The target is a thioesterase domain-containing protein.

Target sequence: MQLGRFLPHATLRNILQNRTYCTEASSAKEVLERRMCGLPTLLGFRIVAAERGSVTACLDLREELLAANGYCHAGTVVTLADTACGSGTFLSLPSGAKNFTTIELKSNFLGTATKGQIRCQARLEHEGRSTQVWSAEVFREDGKKIALFRCTQMLLYPR

Starting minibinder: QDLFDSFSEEERRKIYNIIDLALIQYEYNHDSPTPEADEEMTRDIRAFLEDDGLDADRFFRTVNQ

The predicted pose of the binder on its target:
């Protein structure tokens, strides 16, 4: 049995403090945004705030994000909420889990938006070893709730 | 001079993102530091490095020099 080849967390903090081009530790928002790619980036997804069990995110509507009837496309709303929840899952992965996959999602659309920013508040509802359940609410700029969202993430462990 | 100067700029950016992420997850997963938590984090760092296409053995050699 070999012990003593692990890195103490203090060693990693010291490495971050001594990096030559960035002197401050990155926030959860910054870490997540640096890894963000794909569809959320295409839609202009941004994280407003992130902490354990809570993610606030937003995007700015533009013509390409609307449906033919001029309302924000349901897929735009789902992408905002799903990505916010997934970002939260990623931050809160238990040790040994490498990733996750969404096995169920549901949205109820309660209102419409045509312009401006839409904002999502996501919250962790259930945290198990194998699954997490997140809920989210989506609001337009005037504070009206336009969607309810819930998803279940299956946590992926190597092998 | 940066500890990871022997890595490319792209590799350094990924490395520092992984370190930041690991410490955030450490805080979220543990109330206080323990050797067991440090061992778990070390394994997770290796997995993240490998998933990002980085040489994990070289990383650990560099930080332990």

Every structure and outcome here is a computed prediction, with no affinity measurement behind it.

The first candidate is P35→I + D38→T + D44→S, all in the binder's second helix. P35 grazes the target's F6, D38 rests against its F6 and P8, and D44 hydrogen-bonds to its G96 backbone. The combination is predicted to be harmless, though no better, so the starting sequence remains the working design. I35 finds no steady partner, T38 keeps F6, and S44 only brushes the target's K98. A new hydrogen bond from binder D2 to target T20 may offset the losses.

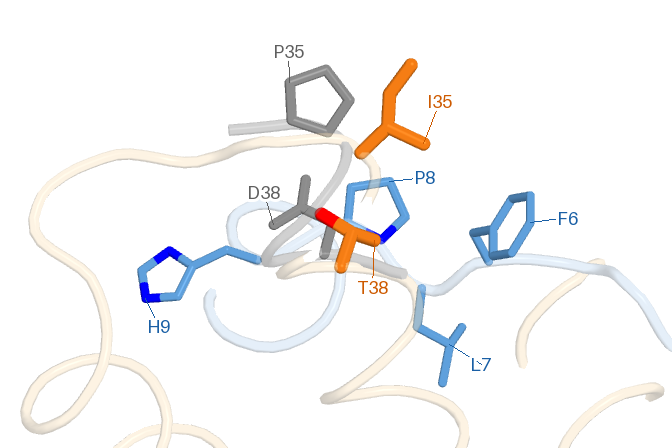
D38→T and P35→I beside target F6, P8 and H9, with old side chains gray, new ones orange and target residues blue. Only one of the repeated predictions is pictured each time, with dashes for its possible hydrogen bonds; a bond that most other predictions lack is treated as absent in the text.

Next comes N29→D + D52→Q. N29, at the end of the first helix, hydrogen-bonds to the target's L93 backbone, while D52 forms a salt bridge with the target's R35. The pair is predicted to be harmful and is dropped. No reliable binding arrangement emerges. Either edit could be responsible: aspartate lacks asparagine's hydrogen-bond donor, and glutamine cannot form a salt bridge.

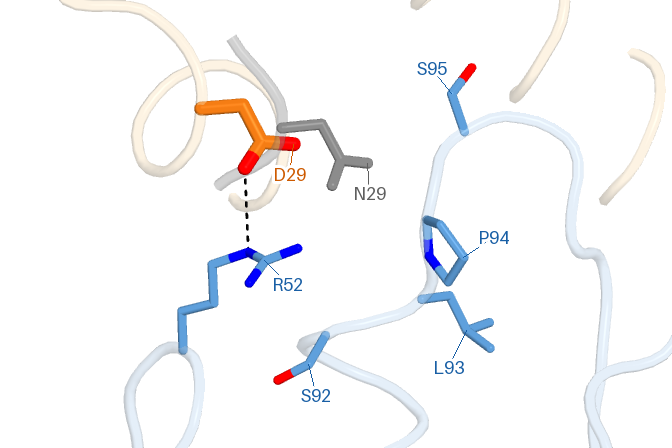
N29→D near target S92, L93 and P94.

L21→F + F48→D + D52→L changes residues around the target's R35 and F90. L21 touches both of them and V31, F48 leans on F90, and D52 pairs with R35. The prediction is that this is very harmful, and the edits are discarded. The binder has no dependable placement, perhaps because a charge now faces a greasy patch while the arginine loses its partner.

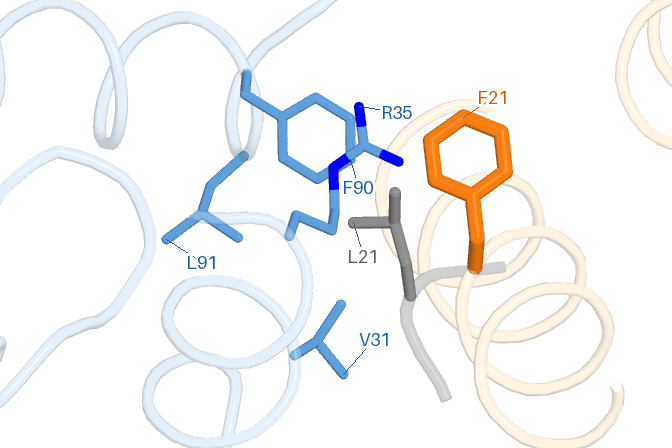
L21→F among target V31, R35 and F90.

D20→E lengthens an acid in the first helix. The aspartate contacts the target's L16 and V31, hydrogen-bonds to S26 and forms a salt bridge with R19. This edit is predicted to be helpful and enters the working design. Glutamate keeps L16, V31 and the salt bridge but lets go of S26. Elsewhere, binder D2 bonds to target T20 and binder R13 meets target Y21. The extra reach may let the binder settle more comfortably along that loop.

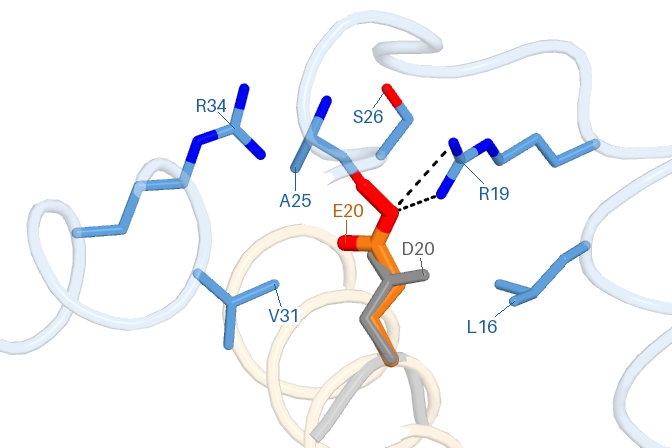
D20→E with target L16, R19, S26 and V31.

Y16→L removes a first-helix ring that lies against the target's L16, R19 and Y21. It is predicted to be harmful, so tyrosine stays. Leucine reaches only Y21, and the binder's D2 and R13 lose their hold on the same target loop. The broad ring probably helps brace this region.

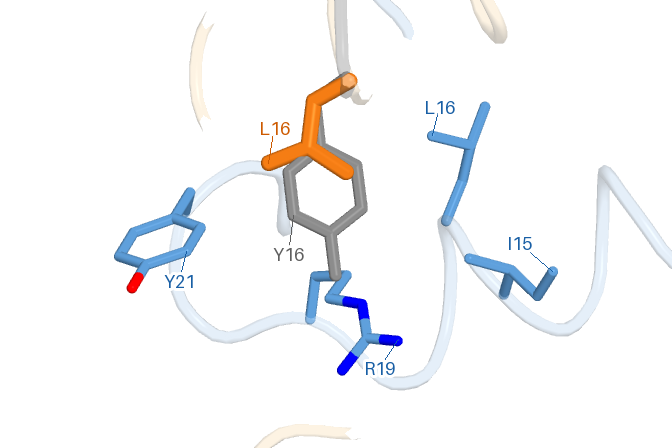
Y16→L beside target L16, R19 and Y21.

In Y28→F + N29→W + V63→F, the old Y28 touches the target's E51, R52 and L91, N29 bonds to its L93 backbone, and V63, in the third helix, meets its L7 and I15. Together the edits are predicted to be harmful, and none is kept. F28 trades E51 and L91 for S92 and E127, W29 spreads over S92 to P94, and F63 keeps valine's partners. Meanwhile the binder's D2 and F4 lose contacts, so added bulk may cost more at a distance than it gains locally.

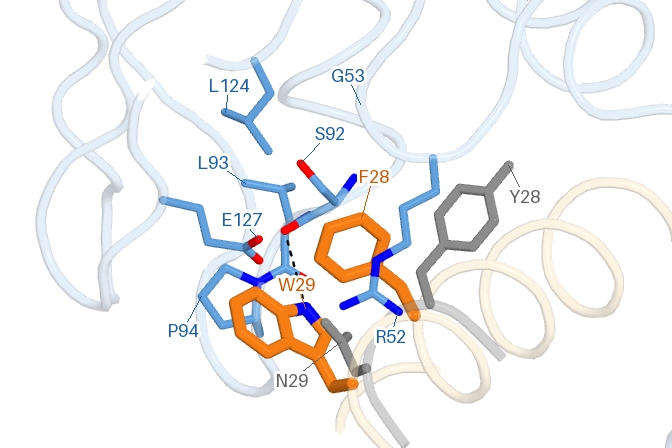
Y28→F and N29→W near target R52, S92, L93 and E127.

Q1→T + L3→I + P35→E alters the binder's opening loop and second helix. Q1 skims the target's T20, L3 sits on its I15, and P35 on its F6. This set is predicted to be helpful and is carried forward. Each new residue keeps the same partner, while binder D2 and D5 engage the target's Y21 in place of binder R13 and Y16. The opening loop may be better seated, but no single edit can take the credit.

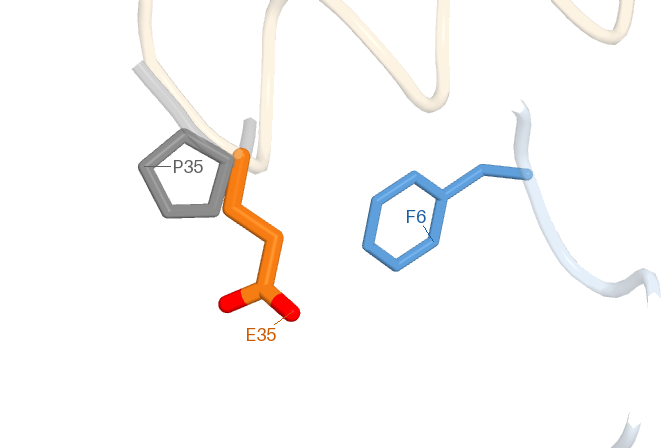
P35→E next to target F6.

D38→Q replaces an acid that rests on the target's F6 and P8 and bonds to the backbone of its H9. The swap is predicted to be harmful and is left out. Glutamine keeps all those interactions, so the contacts do not explain the result.

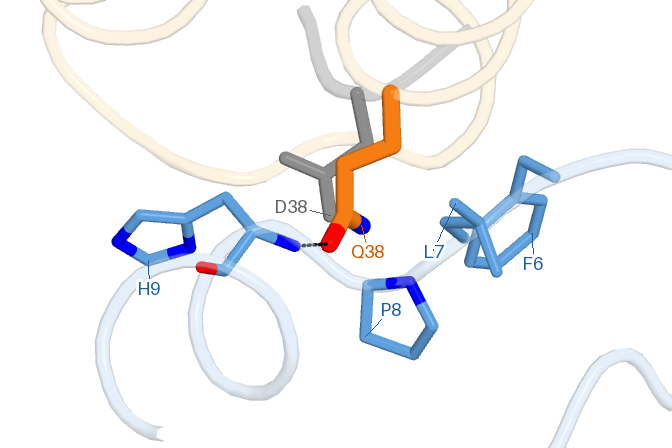
D38→Q against target F6, P8 and H9.

I3→V trims the opening-loop residue that lies on the target's I15. Predicted to be harmless, it offers no gain, and isoleucine remains. Valine hardly reaches I15, which suggests that close packing here matters little.

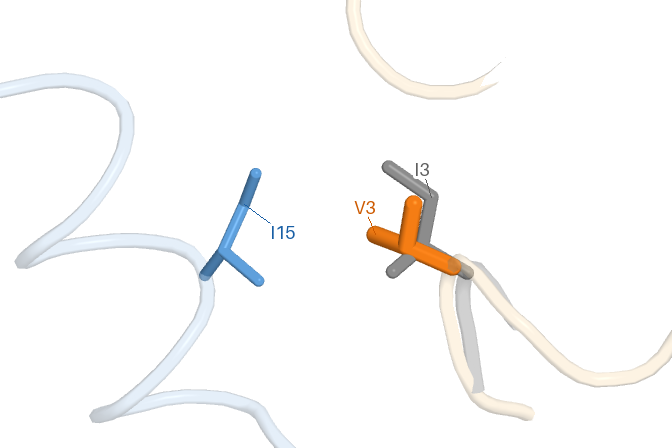
I3→V beside target I15.

Y28→W enlarges the ring touching the target's E51, R52 and L91. This is predicted to be harmless, and the working design stands. Tryptophan retains the backbone hydrogen bond to R52 and extends to the target's A28, A50 and S92. There seems to be room for a larger ring but no reward for it.

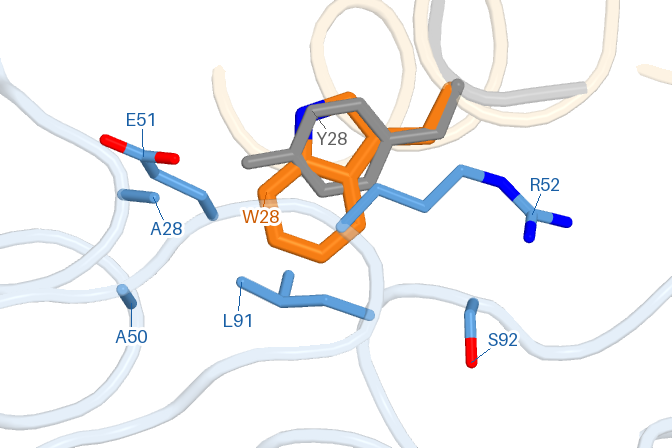
Y28→W among target A50, E51, R52 and L91.

N64→F edits the binder's tail, where asparagine just brushes the target's L7. It is predicted to be harmless and is not adopted. Phenylalanine lies across the target's Q2, R5, F6 and L7, but contacts between possibly mobile chain ends may be worth little.

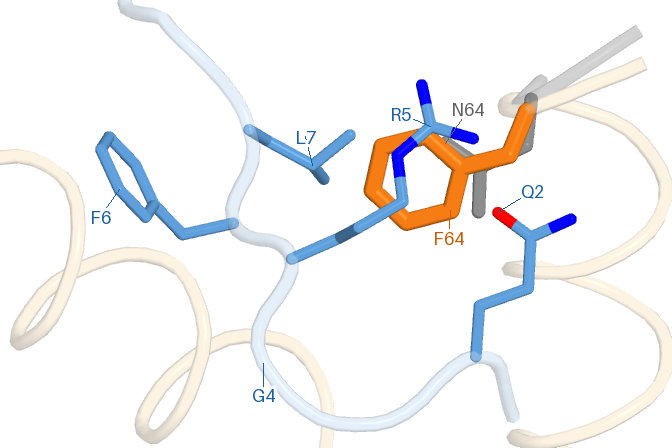
N64→F along target Q2, R5, F6 and L7.

E27→D shortens a first-helix acid that has no steady target partner. The edit is predicted to be helpful, and the working design takes it. Aspartate forms a salt bridge with the target's R13, probably because the shorter side chain holds the charge in a better position.

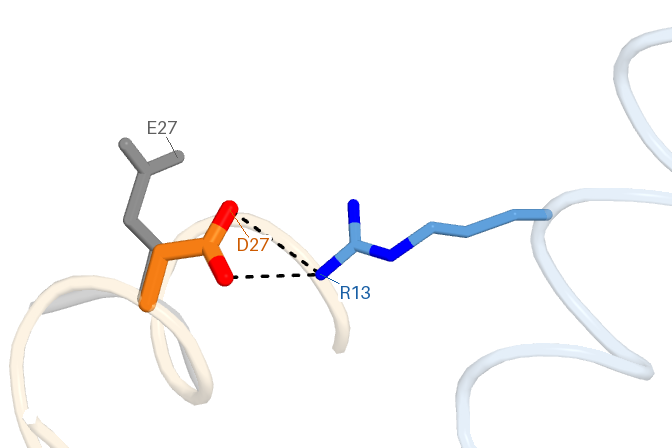
E27→D with target R13.

N29→D + T42→N edits the asparagine bonded to the target's L93 backbone and a second-helix threonine that touches the target's F6 and bonds to its L7 backbone. This pairing is predicted to be severely harmful and is set aside. No convincing complex forms. Both candidates carrying N29→D have now behaved this way, which casts suspicion on that edit without isolating it.

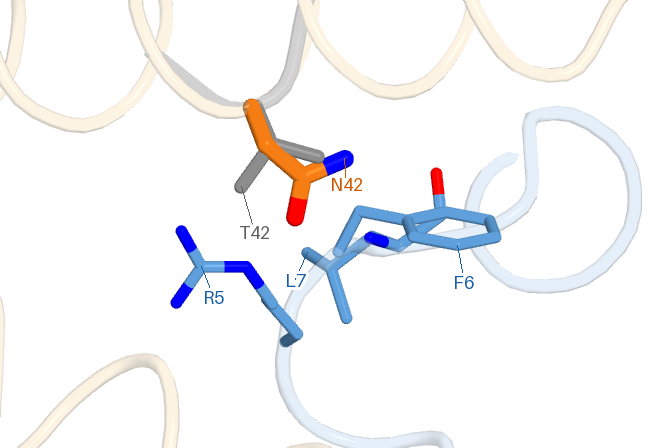
T42→N overlaid near target R5, F6 and L7.

The next candidate is Y16→L + N17→D + D44→N. Y16 now covers the target's L16, R19 and C22, N17 hydrogen-bonds to its R35 and its V31 backbone, and D44 bonds to its G96 backbone. The edits are predicted to be very harmful and are not retained. The new leucine touches only Y21 and C22, D17 exchanges its hydrogen bonds for a salt bridge with R34, and N44 loses steady contact. The bridge from binder E20 to target R19 also breaks. Y16→L was costly alone, so it probably explains part of the damage.

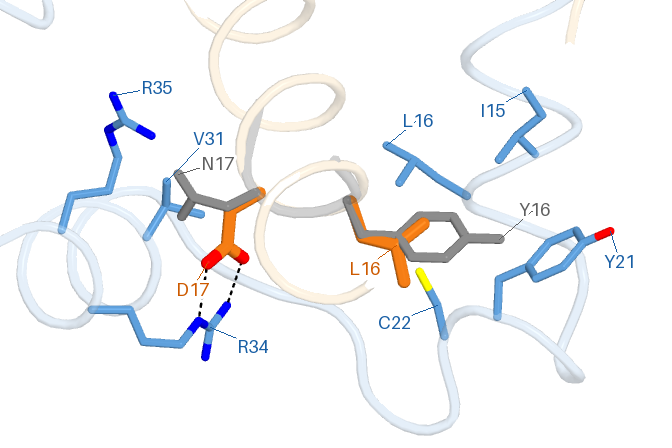
Y16→L and N17→D near target Y21, C22, V31, R34 and R35.

I18→Y + D38→I + D44→V changes a residue grazing the target's R35, along with the acids that bond to its H9 and G96 backbones. A strongly harmful effect is predicted, and the working design is unchanged. The binder docks differently, with Y18 on the target's K98, I38 on its R13 and L16, and V44 on its G96. Replacing polar anchors with greasy side chains may have loosened the original arrangement.

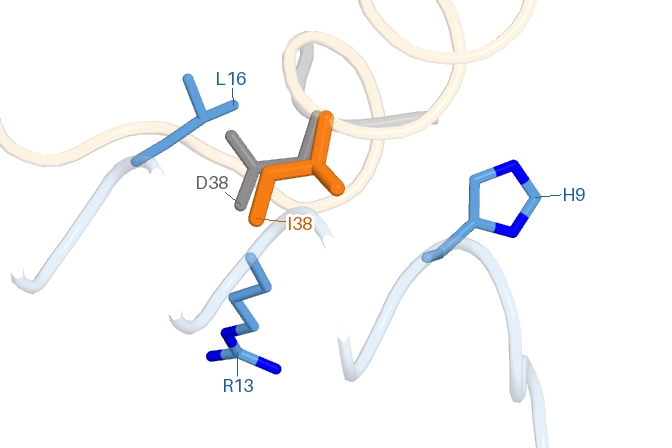
D38→I in an overlay with target H9, R13 and L16.

F48→Y adds a hydroxyl to the second-helix ring resting on the target's F90. It is predicted to be harmless, and phenylalanine stays for this round. Tyrosine makes the same contact, so the ring appears to be what counts.

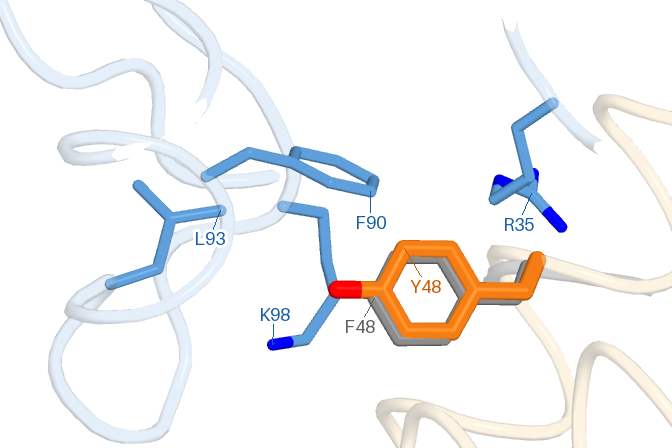
F48→Y beside target F90 and K98.

T42→N, on its own, replaces the threonine that touches the target's F6 and bonds to its L7 backbone. The edit is predicted to be harmful and is passed over. Asparagine preserves both interactions and adds packing on L7, while binder Y16 loses target C22, leaving no clear local explanation. The harm is smaller than when N29→D came with it, suggesting that N29→D added a cost.

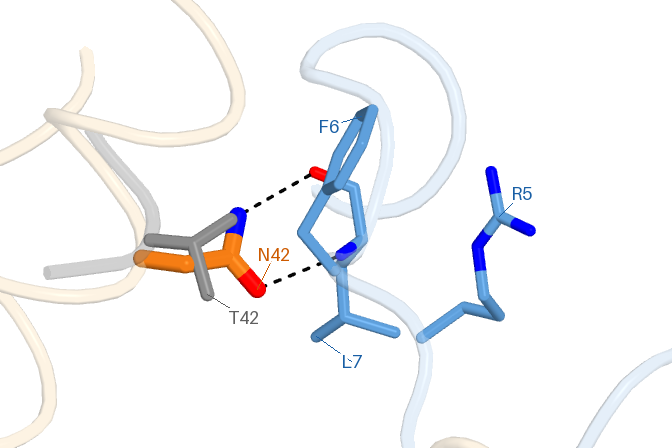
T42→N against target F6 and L7.

R13→E + F48→Y reverses the charge of a binder arginine that skims the target's C22 and again edits the ring on the target's F90. The pair is predicted to be helpful, and both edits join the working design. E13 settles against C22, Y48 keeps F90, and binder E20 packs against target S26. Since F48→Y alone made no real difference, R13→E is the likelier source of the gain, perhaps because an acid suits this arginine-rich part of the target.

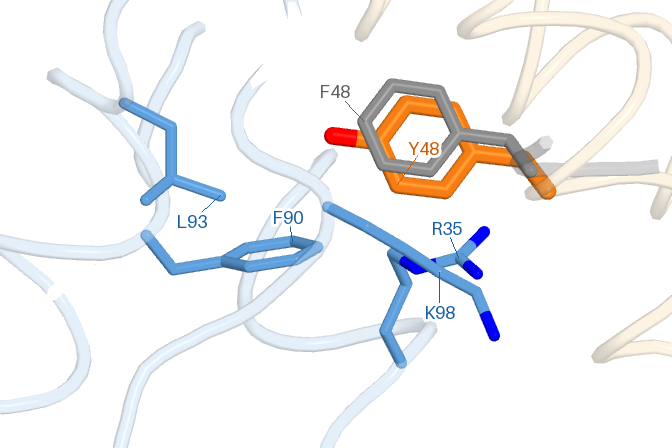
F48→Y near target R35, F90 and K98.

E40→Q + I45→V edits the second helix, where E40 hydrogen-bonds to the target's S95 and I45 packs against its L12. This is predicted to be harmful, so both old residues remain. Q40 touches S95 and G96 without the hydrogen bond, V45 scarcely reaches L12, and the binder loses contacts with the target's Y21 and C22. Either local loss could contribute.

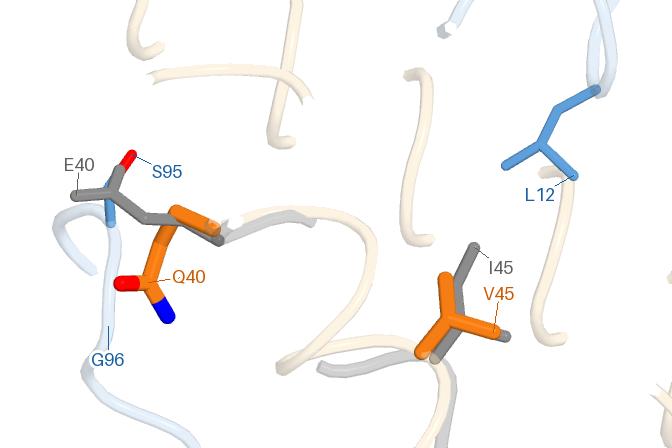
E40→Q and I45→V with target L12, S95 and G96.

The best design overall carries Q1→T + L3→I + R13→E + D20→E + E27→D + P35→E + F48→Y. It is predicted to be far better than the start, with a confidently modelled interface.

Final sequence: TDIFDSFSEEEREKIYNIIELALIQYDYNHDSPTEEADEEMTRDIRAYLEDDGLDADRFFRTVNQ

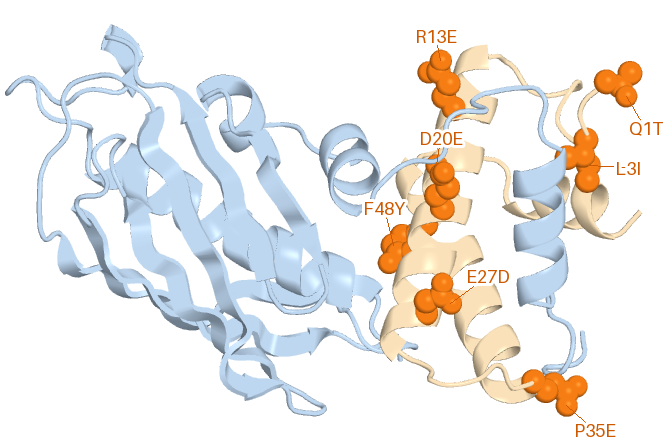
The final complex, with the target pale blue, the binder pale orange and side chains that differ from the start shown as orange spheres.

The predictions favor a hydrophobic center bordered by well-placed acids. In the model, binder I19, L23, M41 and I45 surround the target's L12, while L21 and I24 cover its V31. Aromatic rings suit binder position 16 against target L16 and R19, position 28 against R52 and L91, and position 48 against F90. The target's arginines call for acids of the right reach: binder E20 for R19, D27 for R13 and D52 for R35. Glutamate also looks preferable to arginine at binder position 13.

The predictions also favor keeping the binder's polar N17, N29, D38, E40 and T42, which hydrogen-bond to the target, often to its backbone. They argue against leucine at 16, glutamine at 38 and asparagine at 42, and, less certainly, against aspartate at 29 or a charge at 48. Extra bulk at 28 or 64 touches more of the target without improving predicted binding.